Designing a minibinder against thiamine diphosphokinase

The starting design is a 65-residue minibinder that lays its third helix against thiamine diphosphokinase from Planococcaceae. Every structure and binding verdict here comes from computation, with no experimental measurement behind it.

Target sequence: MIVVVIAGGPRSEMPDFSEWKEAAFIGVDAGTVVLLDQGIRPIAAVGDFDSVTEEEMQRIETLFPALDRAAAEKDETDTELALVKAMEFSPRQVIVTGVTGGRLDHYMSSLHAVYRMQQEFPDTEFMLVNRQNRIRFLSPGSHRVQADKKYRYISFYPFAEAVEGFSLTHFKYEVADETLPFGSTRFISNELETEGIVAFSKGSCAMIESSDRADELEQRNK

Starting design: MTILERLEKLLEEAEEAGNEEYIELLKELIEEAKESGGSFKKQRKLYVRALRFKRKIAREEEERQ

A model of the two together, with the target as the first chain:
Amino acid sequence: MIVVVIAGGPRSEMPDFSEWKEAAFIGVDAGTVVLLDQGIRPIAAVGDFDSVTEEEMQRIETLFPALDRAAAEKDETDTELALVKAMEFSPRQVIVTGVTGGRLDHYMSSLHAVYRMQQEFPDTEFMLVNRQNRIRFLSPGSHRVQADKKYRYISFYPFAEAVEGFSLTHFKYEVADETLPFGSTRFISNELETEGIVAFSKGSCAMIESSDRADELEQRNK
Amino acid sequence: MTILERLEKLLEEAEEAGNEEYIELLKELIEEAKESGGSFKKQRKLYVRALRFKRKIAREEEERQ
Repeated sequence: MIVVVIAGGPRSEMPDFSEWKEAAFIGVDAGTVVLLDQGIRPIAAVGDFDSVTEEEMQRIETLFPALDRAAAEKDETDTELALVKAMEFSPRQVIVTGVTGGRLDHYMSSLHAVYRMQQEFPDTEFMLVNRQNRIRFLSPGSHRVQADKKYRYISFYPFAEAVEGFSLTHFKYEVADETLPFGSTRFISNELETEGIVAFSKGSCAMIESSDRADELEQRNK
Repeated sequence: MTILERLEKLLEEAEEAGNEEYIELLKELIEEAKESGGSFKKQRKLYVRALRFKRKIAREEEERQ
């Protein structure tokens, strides 16, 4: 089961939802309206809906009666609550989108939430996705990574702490047993043809798969 | 929508499914949550433990099929 969390960021930054035909959806604030406009019934909705008009709120209540709704408490953001809510459905994968293209503090909060959720639920894959990017957080160990033609580049950043024993095998630029101090940008814009292995012994690593805007637009027009 | 209410909902579902190990875990977690003094942080940790166990059950069922 795949759960997709849709927040209220610019629609132009969201990928095509047709990629997730078999997914269940959770709406966050105005992201719930995006699901409405797509004719998608969410399995839950999160937020206080302060940015949603009275008319939009009435549409939500009319079209989705008995919708499972929740609001964040003082020590939790709505996106954090939505990610935890997703785990009630025991998913193999959780995707969050609609968190980029606006305020950077909302983006940073969502990035931290995805990191934390991945630490708390090692058996579920968490991803932050937009039109051009896919972000995952890797724990120590060995990870097999498949090339995805949607993303030309793949980049690696230490997150929260330094990464030790960092190795890349079968990537365009291979590396063996390096230390990545927190703040390092040394291992960005790598490329992968088919499959590669990323491994490290200590720390946490953000892996970002990305494409240029021009490449994304060309693919959409095909 | 409190964490305690969510744990109690999970217990109801587990009782309907008849998973005795999960029922016993949830009862223990609910007791710890009541004793937490209302700490959101402590209660959230208990809820994460409940959800991790639920995910483990789901994985085990998938592997048998």

At one end of the binder's helix 3, F40 rests on an acidic target loop (E73, D75, E76), while R44 forms a salt bridge with target E120 and lies near target R116. In the middle, binder Y47, V48, L51 and R52 cover target V84, M87, E88, E120 and F121, and binder K54 hydrogen-bonds to the E88 backbone. At the other end, binder R55 lies against target S90 and R92, and binder R59 pairs with target D123.

Each design below mutates the parent, meaning the best binder so far.

1. Problem: Sort R52N by its predicted effect: stronger binder, weaker binder, or no change? Solution: A much weaker binder. In the parent, R52 hydrogen-bonds to the backbone of target E120 and leans on target F121. Asparagine is probably too short to do both, and the design cannot be placed reliably on the target. The parent stays.

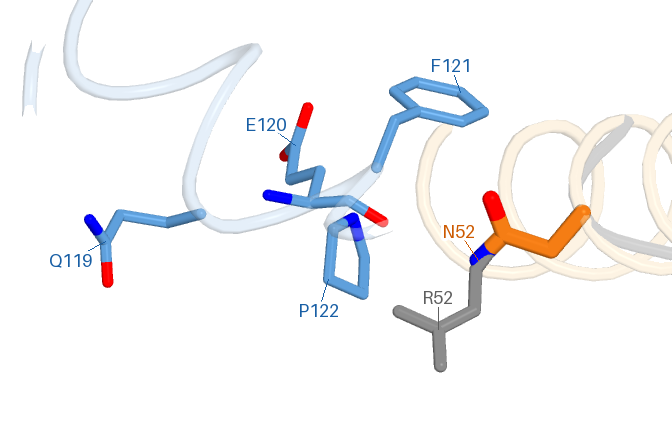
R52N overlaid on the parent's pose, with the old side chain gray, the new one orange, and target Q119, E120, F121 and P122 blue. The close-ups each come from a single predicted structure, whose polar contacts are dashed; the text goes by what most predictions agree on, which may be fewer bonds.

2. Problem: Is the binder predicted to bind better with M1Y/R52L? Solution: No, worse. Binder M1, in a loop, only grazes target E73. Leucine at 52 is hydrophobic enough for target F121, but its side chain cannot hydrogen-bond to target E120. The pose is uncertain, so the two effects are hard to separate, and neither mutation is kept.

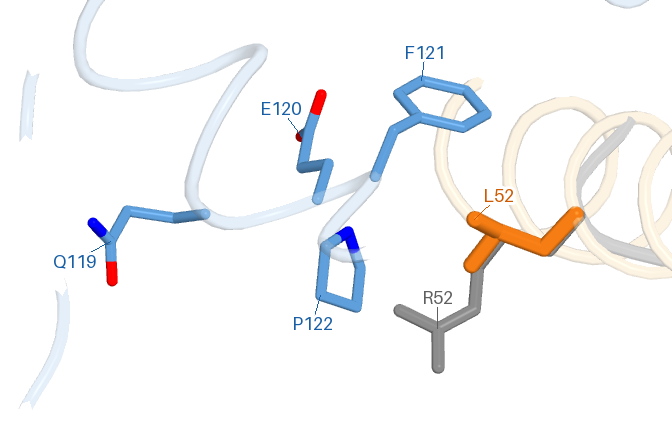
R52L overlaid on the parent's pose, beside target Q119, E120, F121 and P122.

3. Problem: Is R44Y expected to improve binding, or is it a liability? Solution: It's a serious liability. Tyrosine removes a positive charge near target R116, but also gives up the salt bridge to target E120. No dependable pose emerges, so the lost charge pairing is only a possible cause. R44 stays.

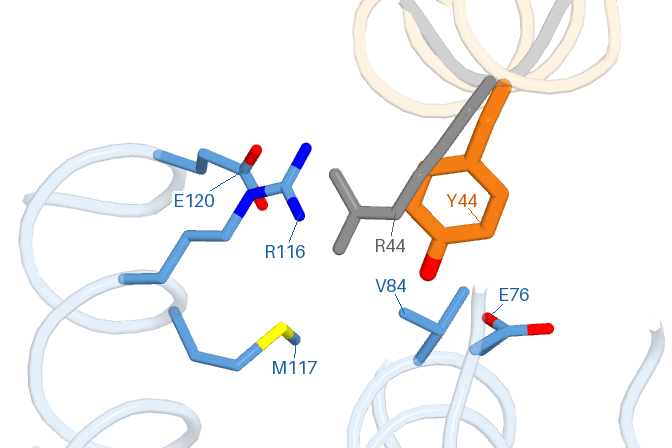
R44Y overlaid on the parent's pose, among target E76, V84, R116, M117 and E120.

4. Problem: Which bin does the prediction give V48Y: stronger binder, weaker binder, or no change? Solution: Stronger binder. Like valine, tyrosine touches target E120 and F121, but it also reaches target V84, suggesting that the ring fills this partly hydrophobic patch better. The salt bridge with E120 passes from binder R44 to R52. Binder R6, on helix 1, gains one with target E88, though it also nears the positive target K85. This design becomes the parent.

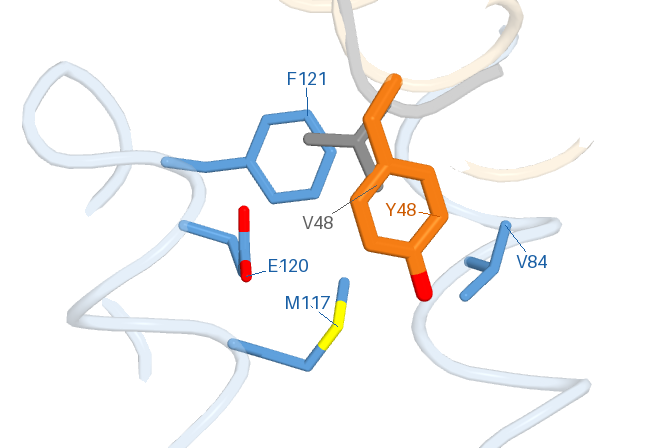
V48Y with target V84, M117, E120 and F121.

5. Problem: Does the modelled binder hold the target better with R59H? Solution: No, worse. Binder R59 rests against target D123 and forms a salt bridge with it. Histidine makes no lasting contact, probably because it is shorter and mostly uncharged. The parent is unchanged.

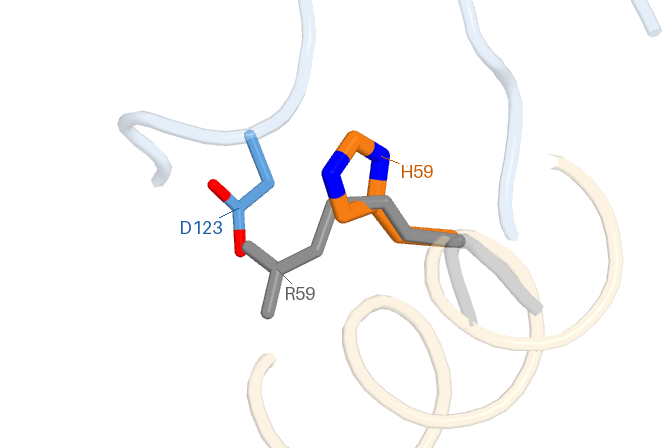
R59H with target D123.

6. Problem: Does R52V improve predicted binding, or is it a liability? Solution: It's a major liability. Binder R52 now holds target E120 by both a backbone hydrogen bond and a salt bridge, while lying against target F121. Valine's short, nonpolar side chain can supply neither bond and suits a helix less well, which may explain why no convincing pose appears. R52 stays.

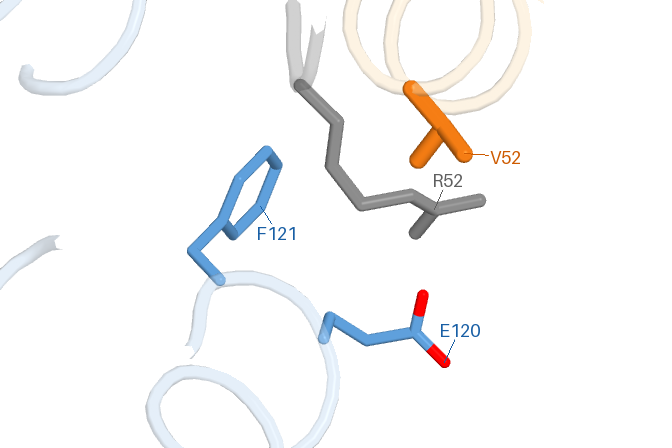
R52V with target E120 and F121.

7. Problem: Sort R44G/R59K by computed outcome: stronger binder, weaker binder, or no change? Solution: A far weaker binder. In this parent, R44 forms salt bridges with target D75 and E76, and R59 with target D123. Glycine removes the first side chain and may loosen the helix, while lysine keeps the second charge with less reach. The pose is unreliable, the blame cannot be divided, and both mutations are dropped.

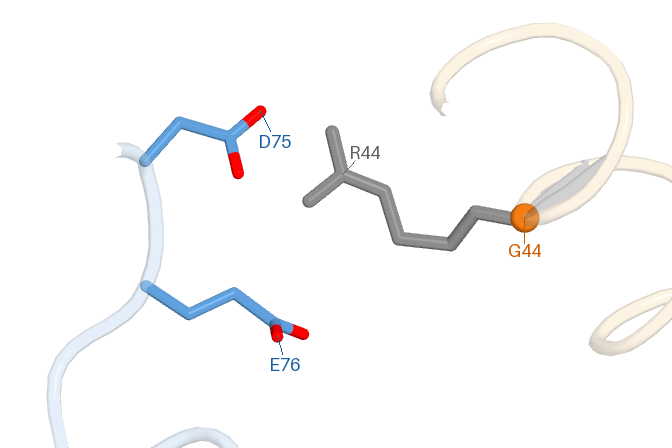
R44G overlaid on the parent's pose, beside target D75 and E76.

8. Problem: Is binding expected to be better with R55Q? Solution: Yes, better. Binder R55 lies along target S90, P91, R92 and D123, hydrogen-bonding to that loop's backbone, whereas glutamine simply hydrogen-bonds to target T124. Binder R59 trades its packing against D123 for contact with the like-charged R92 and a bond to the P91 backbone. Binder R6 leaves target K85 and E88. The contacts do not clearly explain the gain, though a smaller, neutral residue may ease crowding at the loop. The parent is now V48Y/R55Q.

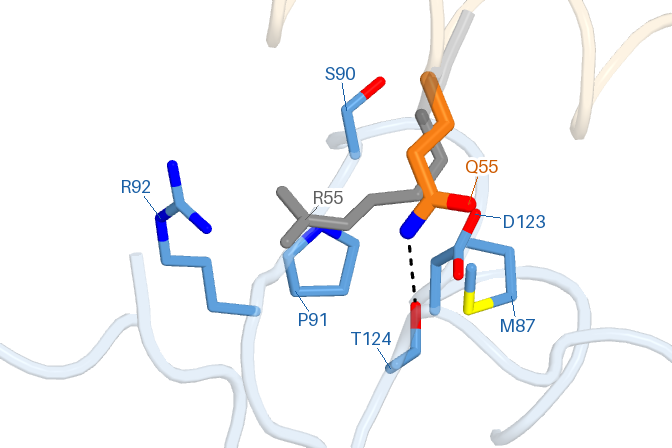
R55Q with target M87, S90, P91, R92, D123 and T124.

9. Problem: Does R59E improve modelled binding, or is it a liability? Solution: It's a large liability. Binder R59 sits against the positive target R92, so reversing its charge might seem attractive. Yet glutamate finds no stable partner, the bond to the target P91 backbone disappears, and binder Y47 loses its packing against target E88. Arginine's reach and hydrogen-bond donors seem to matter more than the nearby like charge. R59 stays.

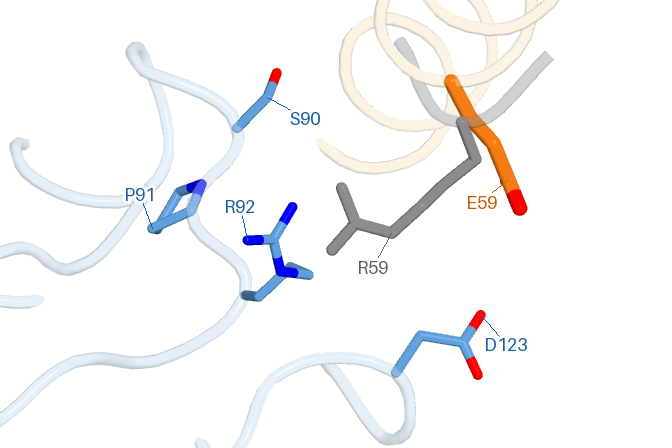
R59E with target S90, P91, R92 and D123.

10. Problem: On the present parent, where is R44Y predicted to fall: stronger binder, weaker binder, or no change? Solution: Again a much weaker binder. Here R44 is near the like-charged target R116. Tyrosine hydrogen-bonds to target E76 and nestles against it and target V84, while binder Q55 gains contact with target D123. These apparently favorable contacts do not explain the drop. The parent stands.

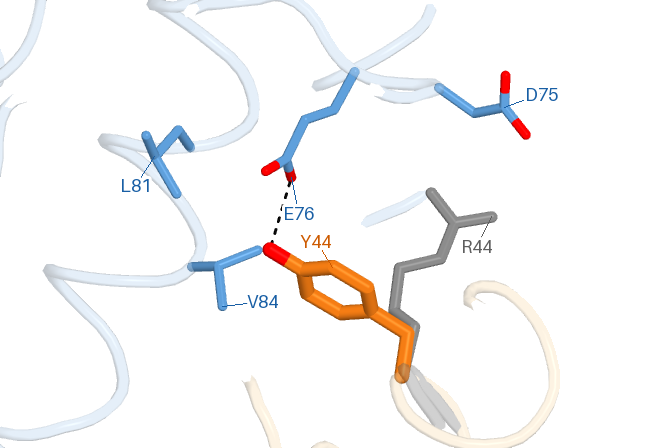
R44Y with target D75, E76, L81 and V84.

11. Problem: Is the binder computed to bind better with Y48H? Solution: No, worse. Histidine still touches target E120 and F121 and adds a hydrogen bond to E120, but it loses target V84. The original valine also misses V84, which supports the idea that spanning this patch is tyrosine's advantage. Y48 is retained.

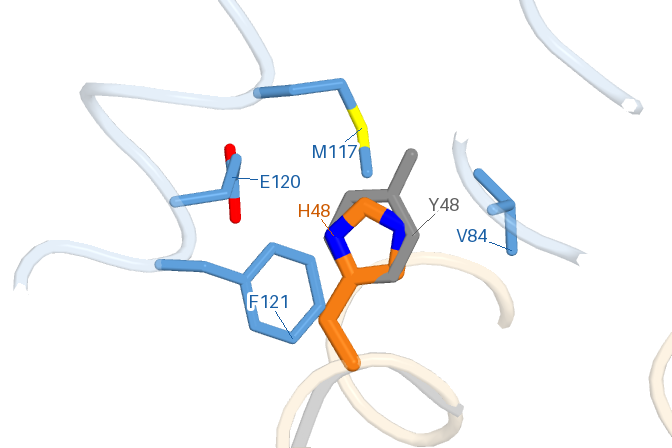
Y48H with target V84, M117, E120 and F121.

12. Problem: Is Y48P a predicted improvement, or a liability? Solution: It's a severe liability. The aromatic ring spanning target V84, E120 and F121 is gone, and the design has no trustworthy placement. Proline also lacks the backbone NH that a helix needs, so it probably distorts helix 3 in the middle of the interface. The mutation is discarded.

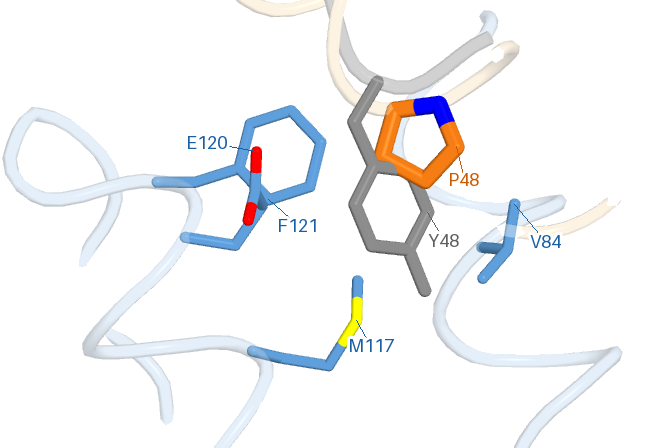
Y48P with target V84, M117, E120 and F121.

13. Problem: Sort R44V/K45R by expected effect: stronger binder, weaker binder, or no change? Solution: A far weaker binder. In the parent, R44 lies near target R116, and K45 forms a salt bridge with target E120. The new contacts are unknown because the pose is uncertain. Losing R44 fits the earlier setbacks at that position, but K45R is not tested alone and may contribute. Neither is kept.

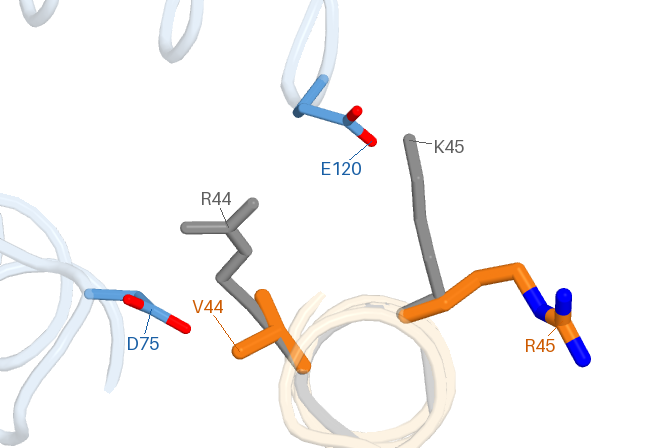
R44V/K45R overlaid on the parent's pose, beside target D75 and E120.

14. Problem: Does K54L give better predicted binding? Solution: No, worse. Binder K54 hydrogen-bonds to the backbone of target E88, whereas leucine only rests against that residue. Binder Y47 also loses its packing against E88, and binder R59 its bond to the target P91 backbone. The lysine's bond may help seat the helix, and K54 stays.

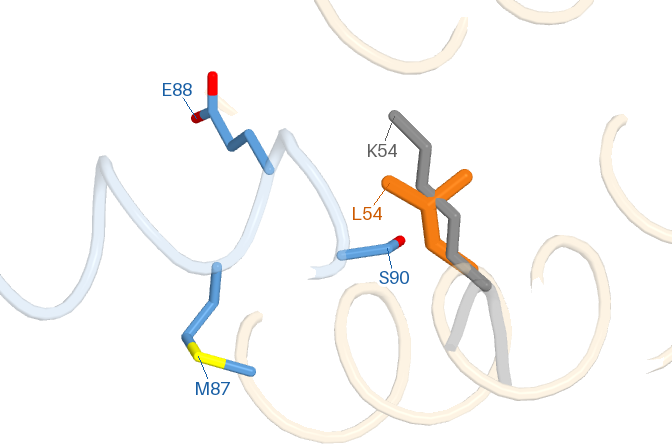
K54L with target M87, E88 and S90.

15. Problem: Does R52M improve computed binding, or is it a liability? Solution: It's a liability. Methionine preserves the contact with target F121 but loses both the salt bridge and the backbone hydrogen bond to target E120. Packing alone appears to do only part of arginine's job. The parent is unchanged.

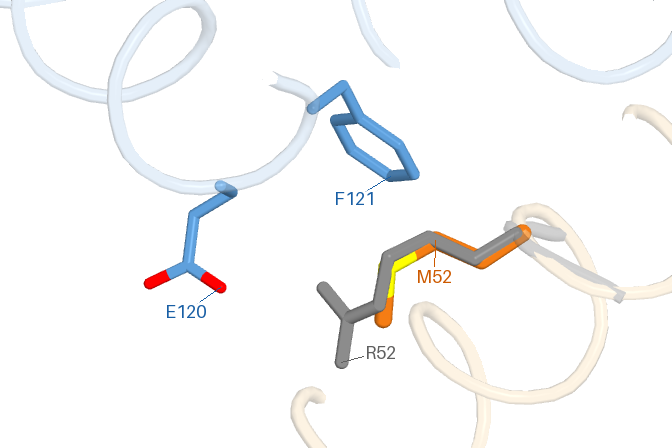
R52M with target E120 and F121.

16. Problem: Which predicted bin fits F40K/A58V: stronger binder, weaker binder, or no change? Solution: Stronger binder. Binder F40 lies across target E73, D75 and E76, while lysine only brushes E73, though its charge may suit that acidic loop. Valine at 58 sits firmly against target S90, which alanine hardly reaches. Binder R6 regains its salt bridge with target E88, binder Q55 bonds to the target P91 backbone, binder R59 packs against target D123, and binder R44 is no longer near target R116. Neither mutation can be credited alone, and both join the parent.

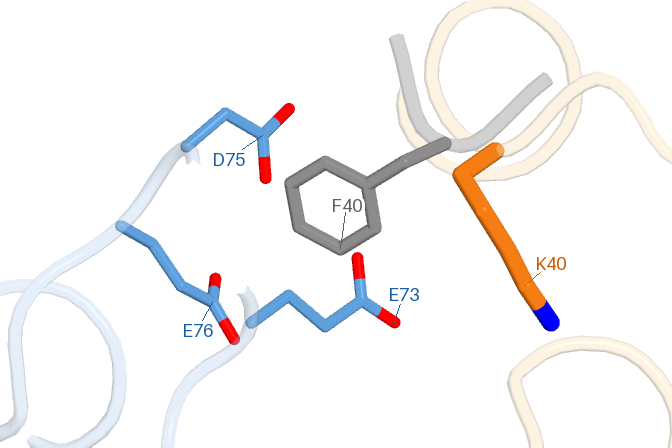
F40K with target E73, D75 and E76.

17. Problem: Is the binder expected to bind better with Y47H/L51H? Solution: No, much worse. Binder Y47 covers target V84 and hydrogen-bonds to target E88, while binder L51 fits among target M87, E88 and F121. Two polar histidines probably suit this largely hydrophobic center poorly, but no clear pose emerges and their separate effects are unknown. The parent stays.

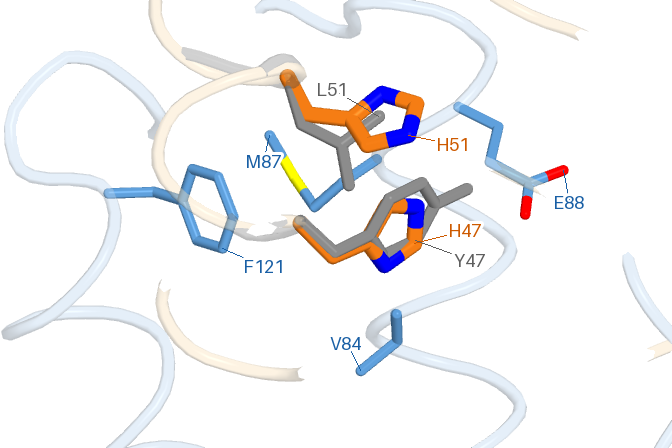
Y47H/L51H overlaid on the parent's pose, among target V84, M87, E88 and F121.

The best design overall is design 16, which carries F40K/V48Y/R55Q/A58V. It is predicted to bind far better than the start, and its interface is modelled with confidence.

Final design: MTILERLEKLLEEAEEAGNEEYIELLKELIEEAKESGGSKKKQRKLYYRALRFKQKIVREEEERQ

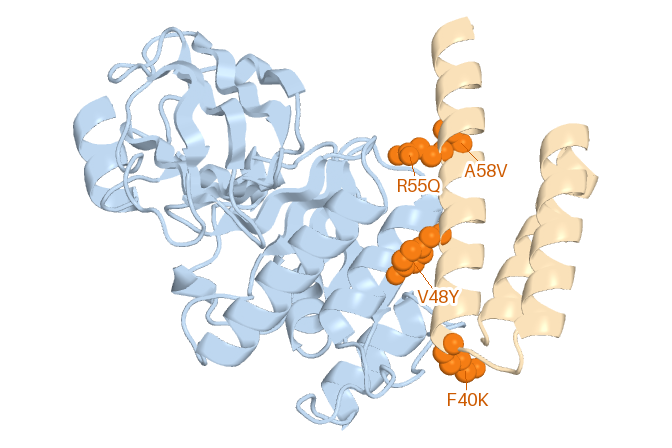
The whole final complex, with the target pale blue, the binder pale orange, and side chains that differ from the start as orange spheres.

What does this target want from a binder? The predictions favor an intact helix with a hydrophobic center and long polar side chains around it. Binder Y47, Y48 and L51 form that center over target V84, M87 and F121. At 48, tyrosine reaches V84 and fares better than valine or histidine.

Around the center, they favor arginine at three binder positions: 44 facing target D75 and E76, 52 holding target E120 and F121, and 59 reaching target P91 and D123. Binder 54 does better with lysine bonding to the target E88 backbone than with leucine, and binder 55 prefers a neutral glutamine, which bonds to target P91 and T124. Binder K40 and V58 are supported only as a pair. Salt bridges from binder R6 to target D68 and E88, and from binder E62 to target R92, complete the rim, though neither position is tested.

The predictions disfavor replacing the arginines at 44, 52 and 59, placing proline at 48, or putting histidines at both 47 and 51. They also caution against judging a mutation by one contact, since a design can gain a hydrogen bond or shed a nearby like charge and still be predicted to bind worse.